Q: A phenylalanine sits beside a leucine on a helix at this site. What protein is it part of?

A: A HicB-like antitoxin domain-containing protein, the target of a nanobody design. The structures here are models, so every effect on binding is a prediction.

Q: These are the sequences, each numbered consecutively rather than by an antibody scheme.

Target: MIRTYQYYAIFNFAEDGINVTFPDLPGCITCGDSVDEALLMAKEALELFLDGEPVEDIPPPQWLMPELLNLKDKAYLIEASITYY

Starting nanobody: QVQLVETGGGLVQAGGSLRLSCATSGFTGRIFGAGWYRQAPGKERELVASIYLLGLTRYADSVKGRFTISRDNAKNTISLEMNSLKPDDTAVYYCNIIYKSRGYGENWGQGTQVTVSS

Here is the predicted structure of the unmutated complex.
Amino acid sequence: MIRTYQYYAIFNFAEDGINVTFPDLPGCITCGDSVDEALLMAKEALELFLDGEPVEDIPPPQWLMPELLNLKDKAYLIEASITYY
Amino acid sequence: QVQLVETGGGLVQAGGSLRLSCATSGFTGRIFGAGWYRQAPGKERELVASIYLLGLTRYADSVKGRFTISRDNAKNTISLEMNSLKPDDTAVYYCNIIYKSRGYGENWGQGTQVTVSS
Repeated sequence: MIRTYQYYAIFNFAEDGINVTFPDLPGCITCGDSVDEALLMAKEALELFLDGEPVEDIPPPQWLMPELLNLKDKAYLIEASITYY
Repeated sequence: QVQLVETGGGLVQAGGSLRLSCATSGFTGRIFGAGWYRQAPGKERELVASIYLLGLTRYADSVKGRFTISRDNAKNTISLEMNSLKPDDTAVYYCNIIYKSRGYGENWGQGTQVTVSS
């Protein structure tokens, strides 16, 4: 069975690339040198973060107010697909 | 339980090299990020270098081209190779990991002193 999960990631645009964090999932972090790379890395990090978690232990997304970002930040909705056997 | 032990600090002349090592133990999850920070007297702690689960690395502008962060999964160590050292690199260096274990965790080592003489 496949379940999909959606969480916002914060892309912080720094001089040396993009830092990626998930407000609802502390410790789920990655980076990238472009938006396209950061999107791919965010999906993979999110999938690895959720891998092996029982469905009942996965926190619901609670961060719904992206306008609270710093001027150098953008929010992207990241989708993870997790297979349960 | 979770332990981070920094080694490799010391006194070195300007232009010299040092290799810091951070031995990690006592956790069972994936390390999503690891880094080296430094703090000089009277200054705030600053990020020097970071390495992510997927192998990506980032460096402060002040150390680019001189410092290299690496990770040895077999030995559970995170290393910082420091070349072309300058007196301005003098600081206590700390390692830090961000890992997942029944939730998430962040841990810091005790620090190791690096002193670069002119």

What does valine in place of the nanobody's Leu53, in CDR2, do?

A: The mutant ranks far higher and becomes the incumbent. The starting design has no reliable pose, whereas Val53 rests against the target's helical Leu48. The shorter side chain may let the loop settle there.

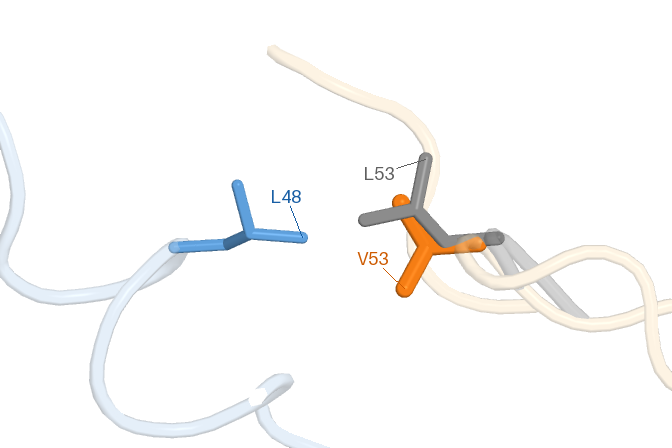
Valine replaces Leu53 near target Leu48, with the old side chain gray, the new one orange and target residues blue. Each close-up shows one of several predicted models, with close polar atoms joined by dashes; the text goes by what most predictions agree on, which may be fewer bonds.

Q: Lysine in place of Arg30 in CDR1, with phenylalanine in place of Tyr52 in CDR2?

A: That ranks lower, so both are dropped. Lys30 still meets target Leu48, and Phe52 still lies along the target strand from Ile29 to Cys31. The contacts leave the decline unexplained.

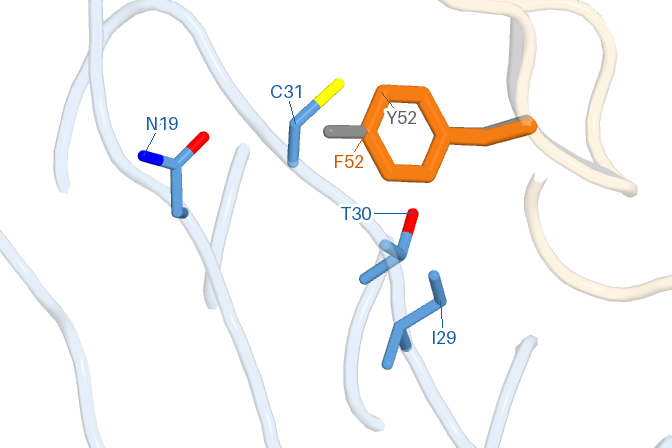
Phenylalanine replaces Tyr52 beside target Ile29, Thr30 and Cys31.

Q: Tryptophan in place of Ser101, in CDR3?

A: It ranks higher and is kept. Serine has no consistent partner, but tryptophan lies against target Leu25, Pro26, Phe49, Glu53 and Pro59. It hydrogen-bonds to Glu53 and, backbone to backbone, to Pro26. The broad ring probably suits this largely nonpolar patch.

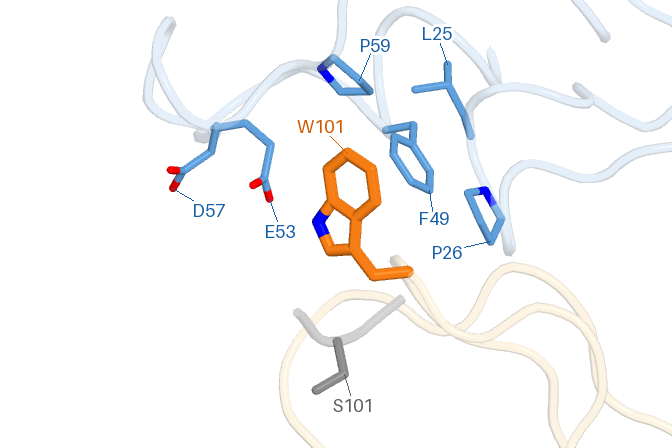
Tryptophan replaces Ser101 among target Leu25, Pro26, Phe49, Glu53 and Pro59, with the old binder laid onto the new pose.

Q: Glutamine in place of Tyr99, also in CDR3?

A: The mutant ranks far lower, has no dependable pose and is discarded. Tyr99 only grazes target Pro26 and Gly27, so its contacts hardly account for that.

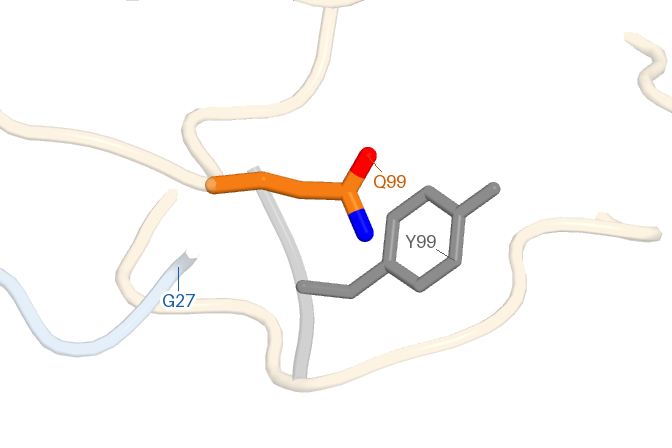
Glutamine replaces Tyr99 near target Gly27, overlaid on the earlier pose.

Q: Threonine in place of Ile98 and glycine in place of Arg102, both in CDR3?

A: The ranking is about level, and the incumbent stays. Thr98 keeps isoleucine's contacts with target Gly27 and Ile29 and adds a hydrogen bond to the Gly27 backbone. Position 102 remains peripheral. The binder's Phe32 loses some packing, perhaps offsetting the new bond.

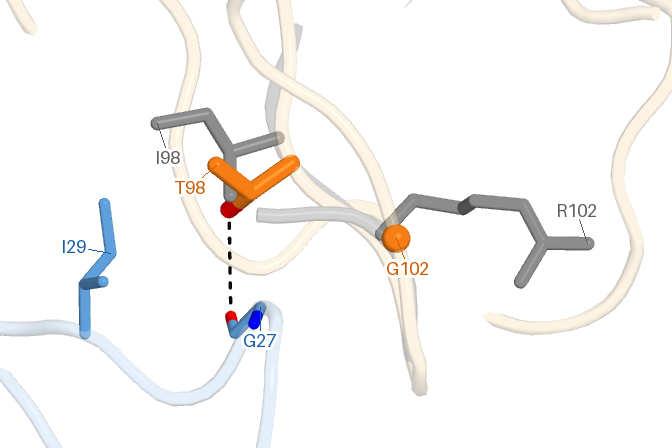
Threonine replaces Ile98 and glycine replaces Arg102 near target Gly27 and Ile29.

Q: Glycine in place of Trp101?

A: Lower, so tryptophan stays. The backbone bond to target Pro26 survives, but the packing and the bond to target Glu53 vanish, suggesting that the side chain itself matters.

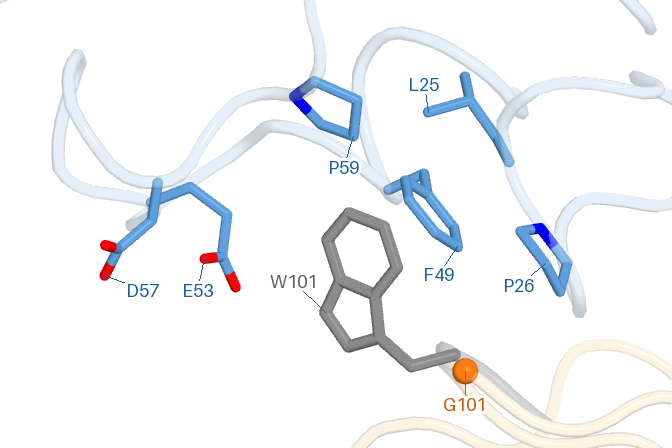
Glycine replaces Trp101 near target Leu25, Pro26, Phe49, Glu53 and Pro59.

Q: Glutamine in place of Leu56 in CDR2, with glutamine in place of Tyr99?

A: This ranks about even with the incumbent and is not adopted. Leu56 touches target Cys31 and Met41; glutamine gives up Met41 but hydrogen-bonds to target Thr30 and the Cys31 backbone. Gln99 remains marginal, yet the pose holds, so its effect seems to depend on context.

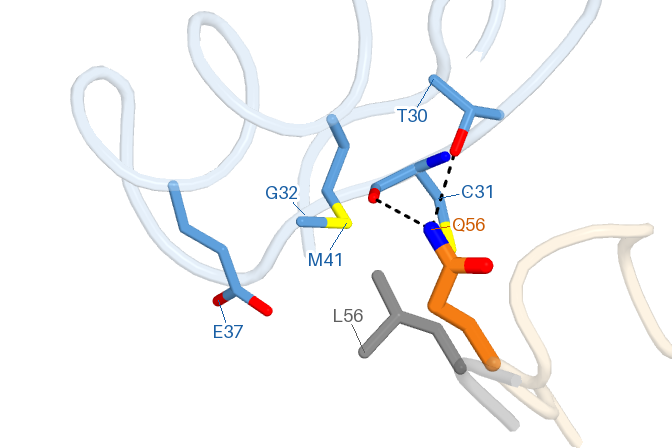
Glutamine replaces Leu56 near target Thr30, Cys31 and Met41.

Q: Tryptophan in place of Phe32 and arginine in place of Gly33, in CDR1?

A: The pair ranks lower and is set aside. Trp32 retains phenylalanine's contacts with target Gly27, Cys28, Ala45, Leu48 and Phe49, and both new residues reach target Ile29. However, the binder's Tyr52 loses Ile29, and its Lys100 loses a hydrogen bond to the Phe49 backbone. The added bulk may displace its neighbors.

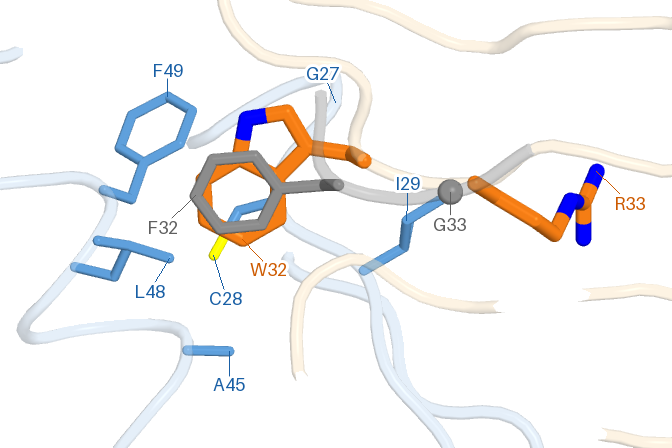
Tryptophan replaces Phe32 and arginine replaces Gly33 near target Ile29, Leu48 and Phe49.

Q: Tryptophan in place of Gly33, with asparagine in place of Arg58 in CDR2?

A: It ranks far lower, without a credible pose, and neither is kept. Arg58 forms a salt bridge with target Asp16, bonds to its backbone and touches target Gly17 and Cys31. Asparagine lacks that charge and reach, though tryptophan could also crowd target Ile29, which glycine merely brushes.

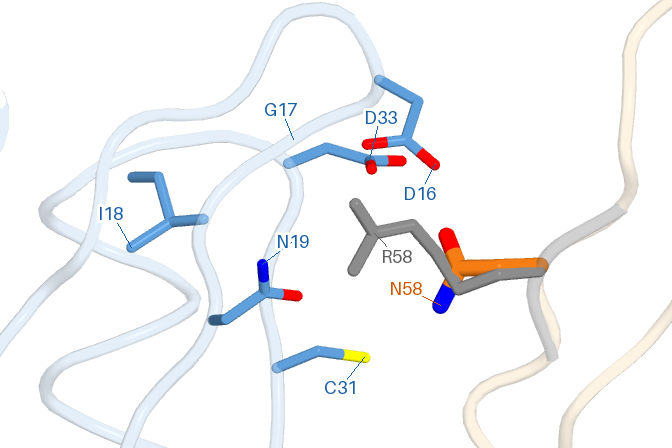
Asparagine replaces Arg58 near target Asp16, Asn19 and Asp33, overlaid on the earlier pose.

Q: Leucine in place of Arg58, with lysine in place of Gly103 in CDR3?

A: Again the mutant ranks far lower and is dropped, its pose uncertain. Leucine cannot form the salt bridge to target Asp16, while Gly103 only skims target Pro26 and Gly27. Losing arginine is the common thread, although neither mutant isolates it.

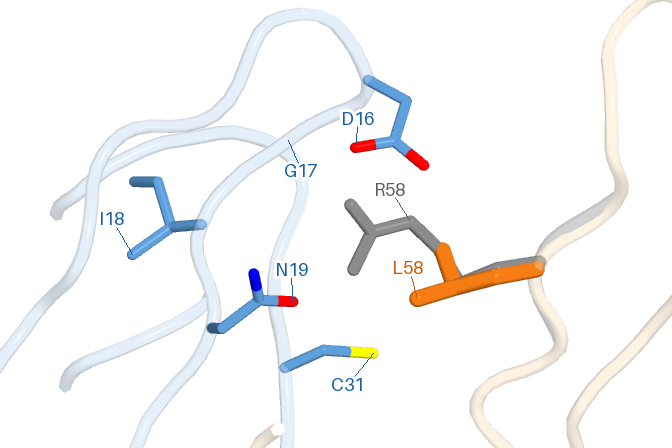
Leucine replaces Arg58 near target Asp16, Gly17 and Cys31, overlaid on the earlier pose.

Q: Glutamine in place of Leu56, with threonine in place of Ile98?

A: Together they rank higher and enter the incumbent. Gln56 again trades target Met41 for bonds to Thr30 and the Cys31 backbone. Thr98 bonds to the target's Gly27 backbone and leaves Ile29, which the binder's Tyr104 now meets. Satisfying backbone polar groups plausibly helps, but neither mutation earns the credit alone.

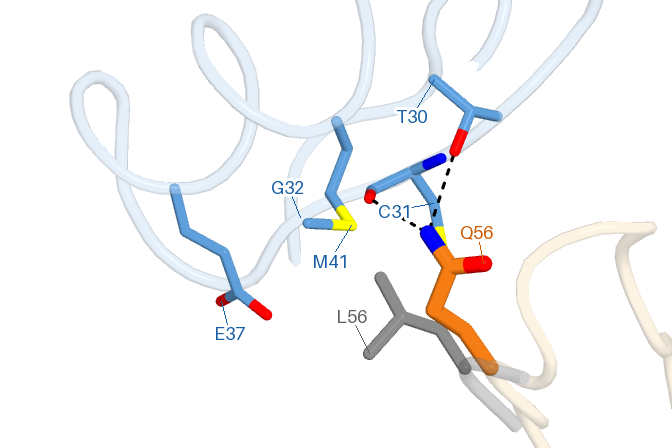
Glutamine replaces Leu56 beside target Thr30, Cys31 and Met41.

Q: Leucine in place of Phe32, with isoleucine in place of Tyr104 in CDR3?

A: They rank far lower, with no trustworthy pose, so both rings stay. Phe32 lies against target Leu48 and Phe49, and Tyr104 against target Ile29. Smaller aliphatic side chains may cover these surfaces poorly; either mutation could be responsible.

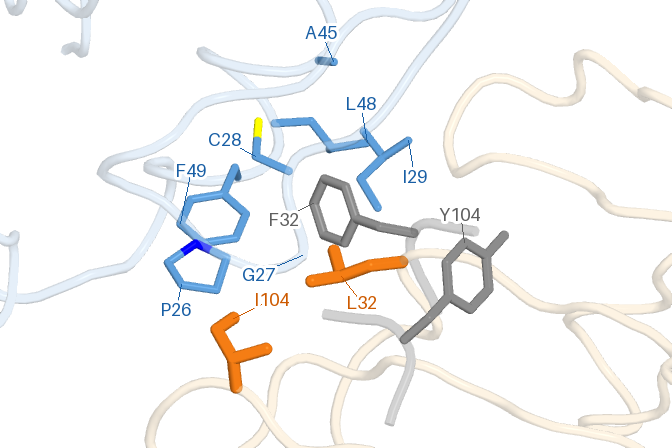
Leucine replaces Phe32 and isoleucine replaces Tyr104 near target Ile29, Leu48 and Phe49.

Q: Aspartate in place of Trp101?

A: This one ranks lower and is rejected. Tryptophan's contacts give way to no lasting ones, and the binder's Thr98, Lys100 and Arg102 lose hydrogen bonds. A small acid probably suits neither the nonpolar patch nor target Glu53.

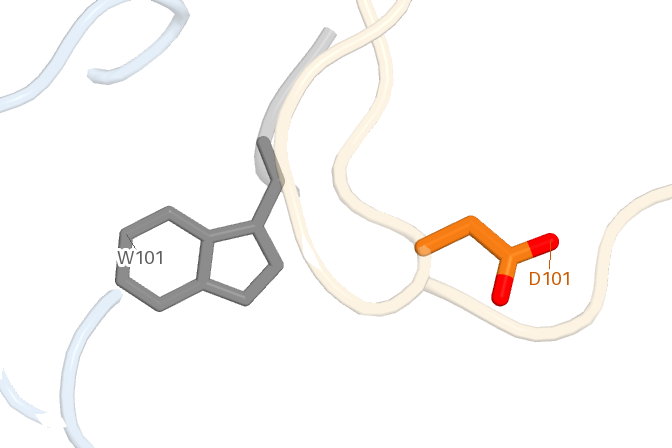
Aspartate replaces Trp101, with the old binder laid onto the new pose and no target residue close enough to draw.

Q: Valine in place of Gly33, with glutamine in place of Tyr99?

A: The mutant ranks higher and takes over as incumbent. Val33 sits against target Ile29, which glycine hardly reaches, and the binder's Phe32 regains target Gly27 and Ala45, although Thr98 loses its backbone bond. Gln99 stays peripheral. Valine filling a small gap is a plausible reason, but it is not tested alone.

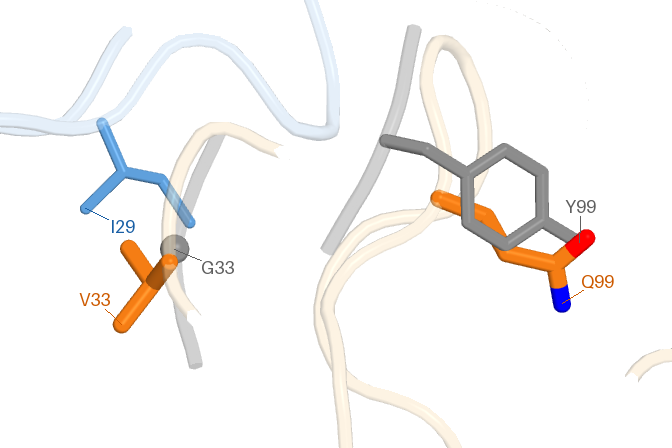
Valine replaces Gly33 and glutamine replaces Tyr99 near target Ile29.

Q: Phenylalanine in place of Val33, with isoleucine in place of Tyr52?

A: Far lower, and the incumbent stands. Phe33 extends from target Ile29 to Thr30, while position 52 leaves target Thr30 and Cys31 for Ala45. The binder's Arg30 and Leu54 lose helix contacts, and its Glu46 nears the like-charged target Glu15. The whole nanobody appears to shift.

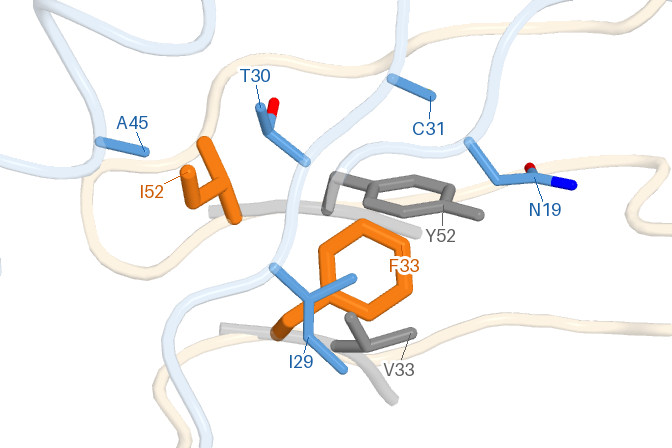
Phenylalanine replaces Val33 and isoleucine replaces Tyr52 near target Ile29, Thr30 and Ala45.

Q: Glutamate in place of Arg102?

A: The ranking is essentially unchanged, and arginine stays. Either residue just skirts target Pro26, so charge seems unimportant here.

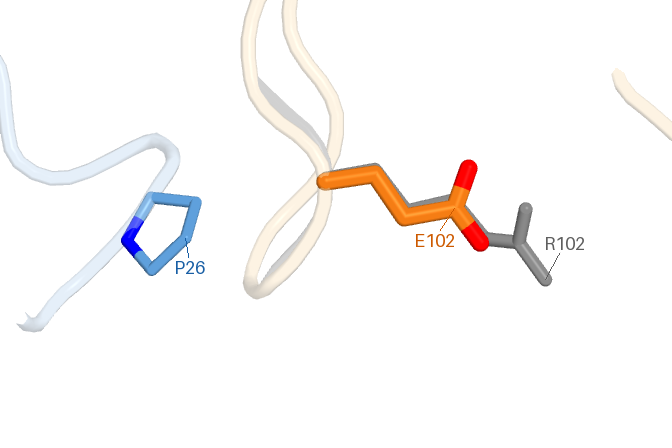
Glutamate replaces Arg102 near target Pro26.

Q: Which design leads overall?

A: The one carrying Val33, Val53, Gln56, Thr98, Gln99 and Trp101. It ranks far higher than the start, with a confidently predicted interface.

Final nanobody: QVQLVETGGGLVQAGGSLRLSCATSGFTGRIFVAGWYRQAPGKERELVASIYVLGQTRYADSVKGRFTISRDNAKNTISLEMNSLKPDDTAVYYCNITQKWRGYGENWGQGTQVTVSS

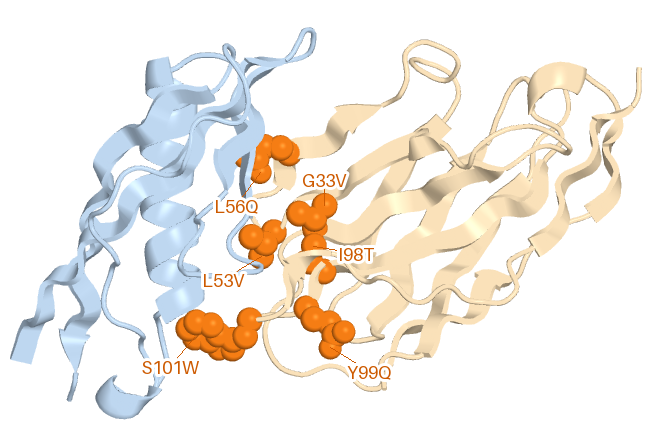
The final complex shows the target in pale blue, the binder in pale orange and the changed side chains as orange spheres.

Q: What does this target want from a binder?

A: The predictions favor nonpolar cover for the target's helix: compact Val53 at Leu48, Leu54 at Met41 and Ala45, and aromatic Phe32 at Leu48 and Phe49. Binder position 101 prefers a large ring between target Leu25, Phe49 and Pro59, beside Lys100, which pairs with target Glu53.

Along the target strand, they favor the binder's Val33 and Tyr104 at Ile29, and its Tyr52 and hydrogen-bonding Gln56 at Thr30 and Cys31. Position 58 appears to need a long, positive side chain for target Asp16 and Asp33.

They disfavor glycine or aspartate at binder position 101. Less certainly, because these come in pairs, they also disfavor bulk at 33 and replacing Phe32, Tyr52, Arg58 or Tyr104.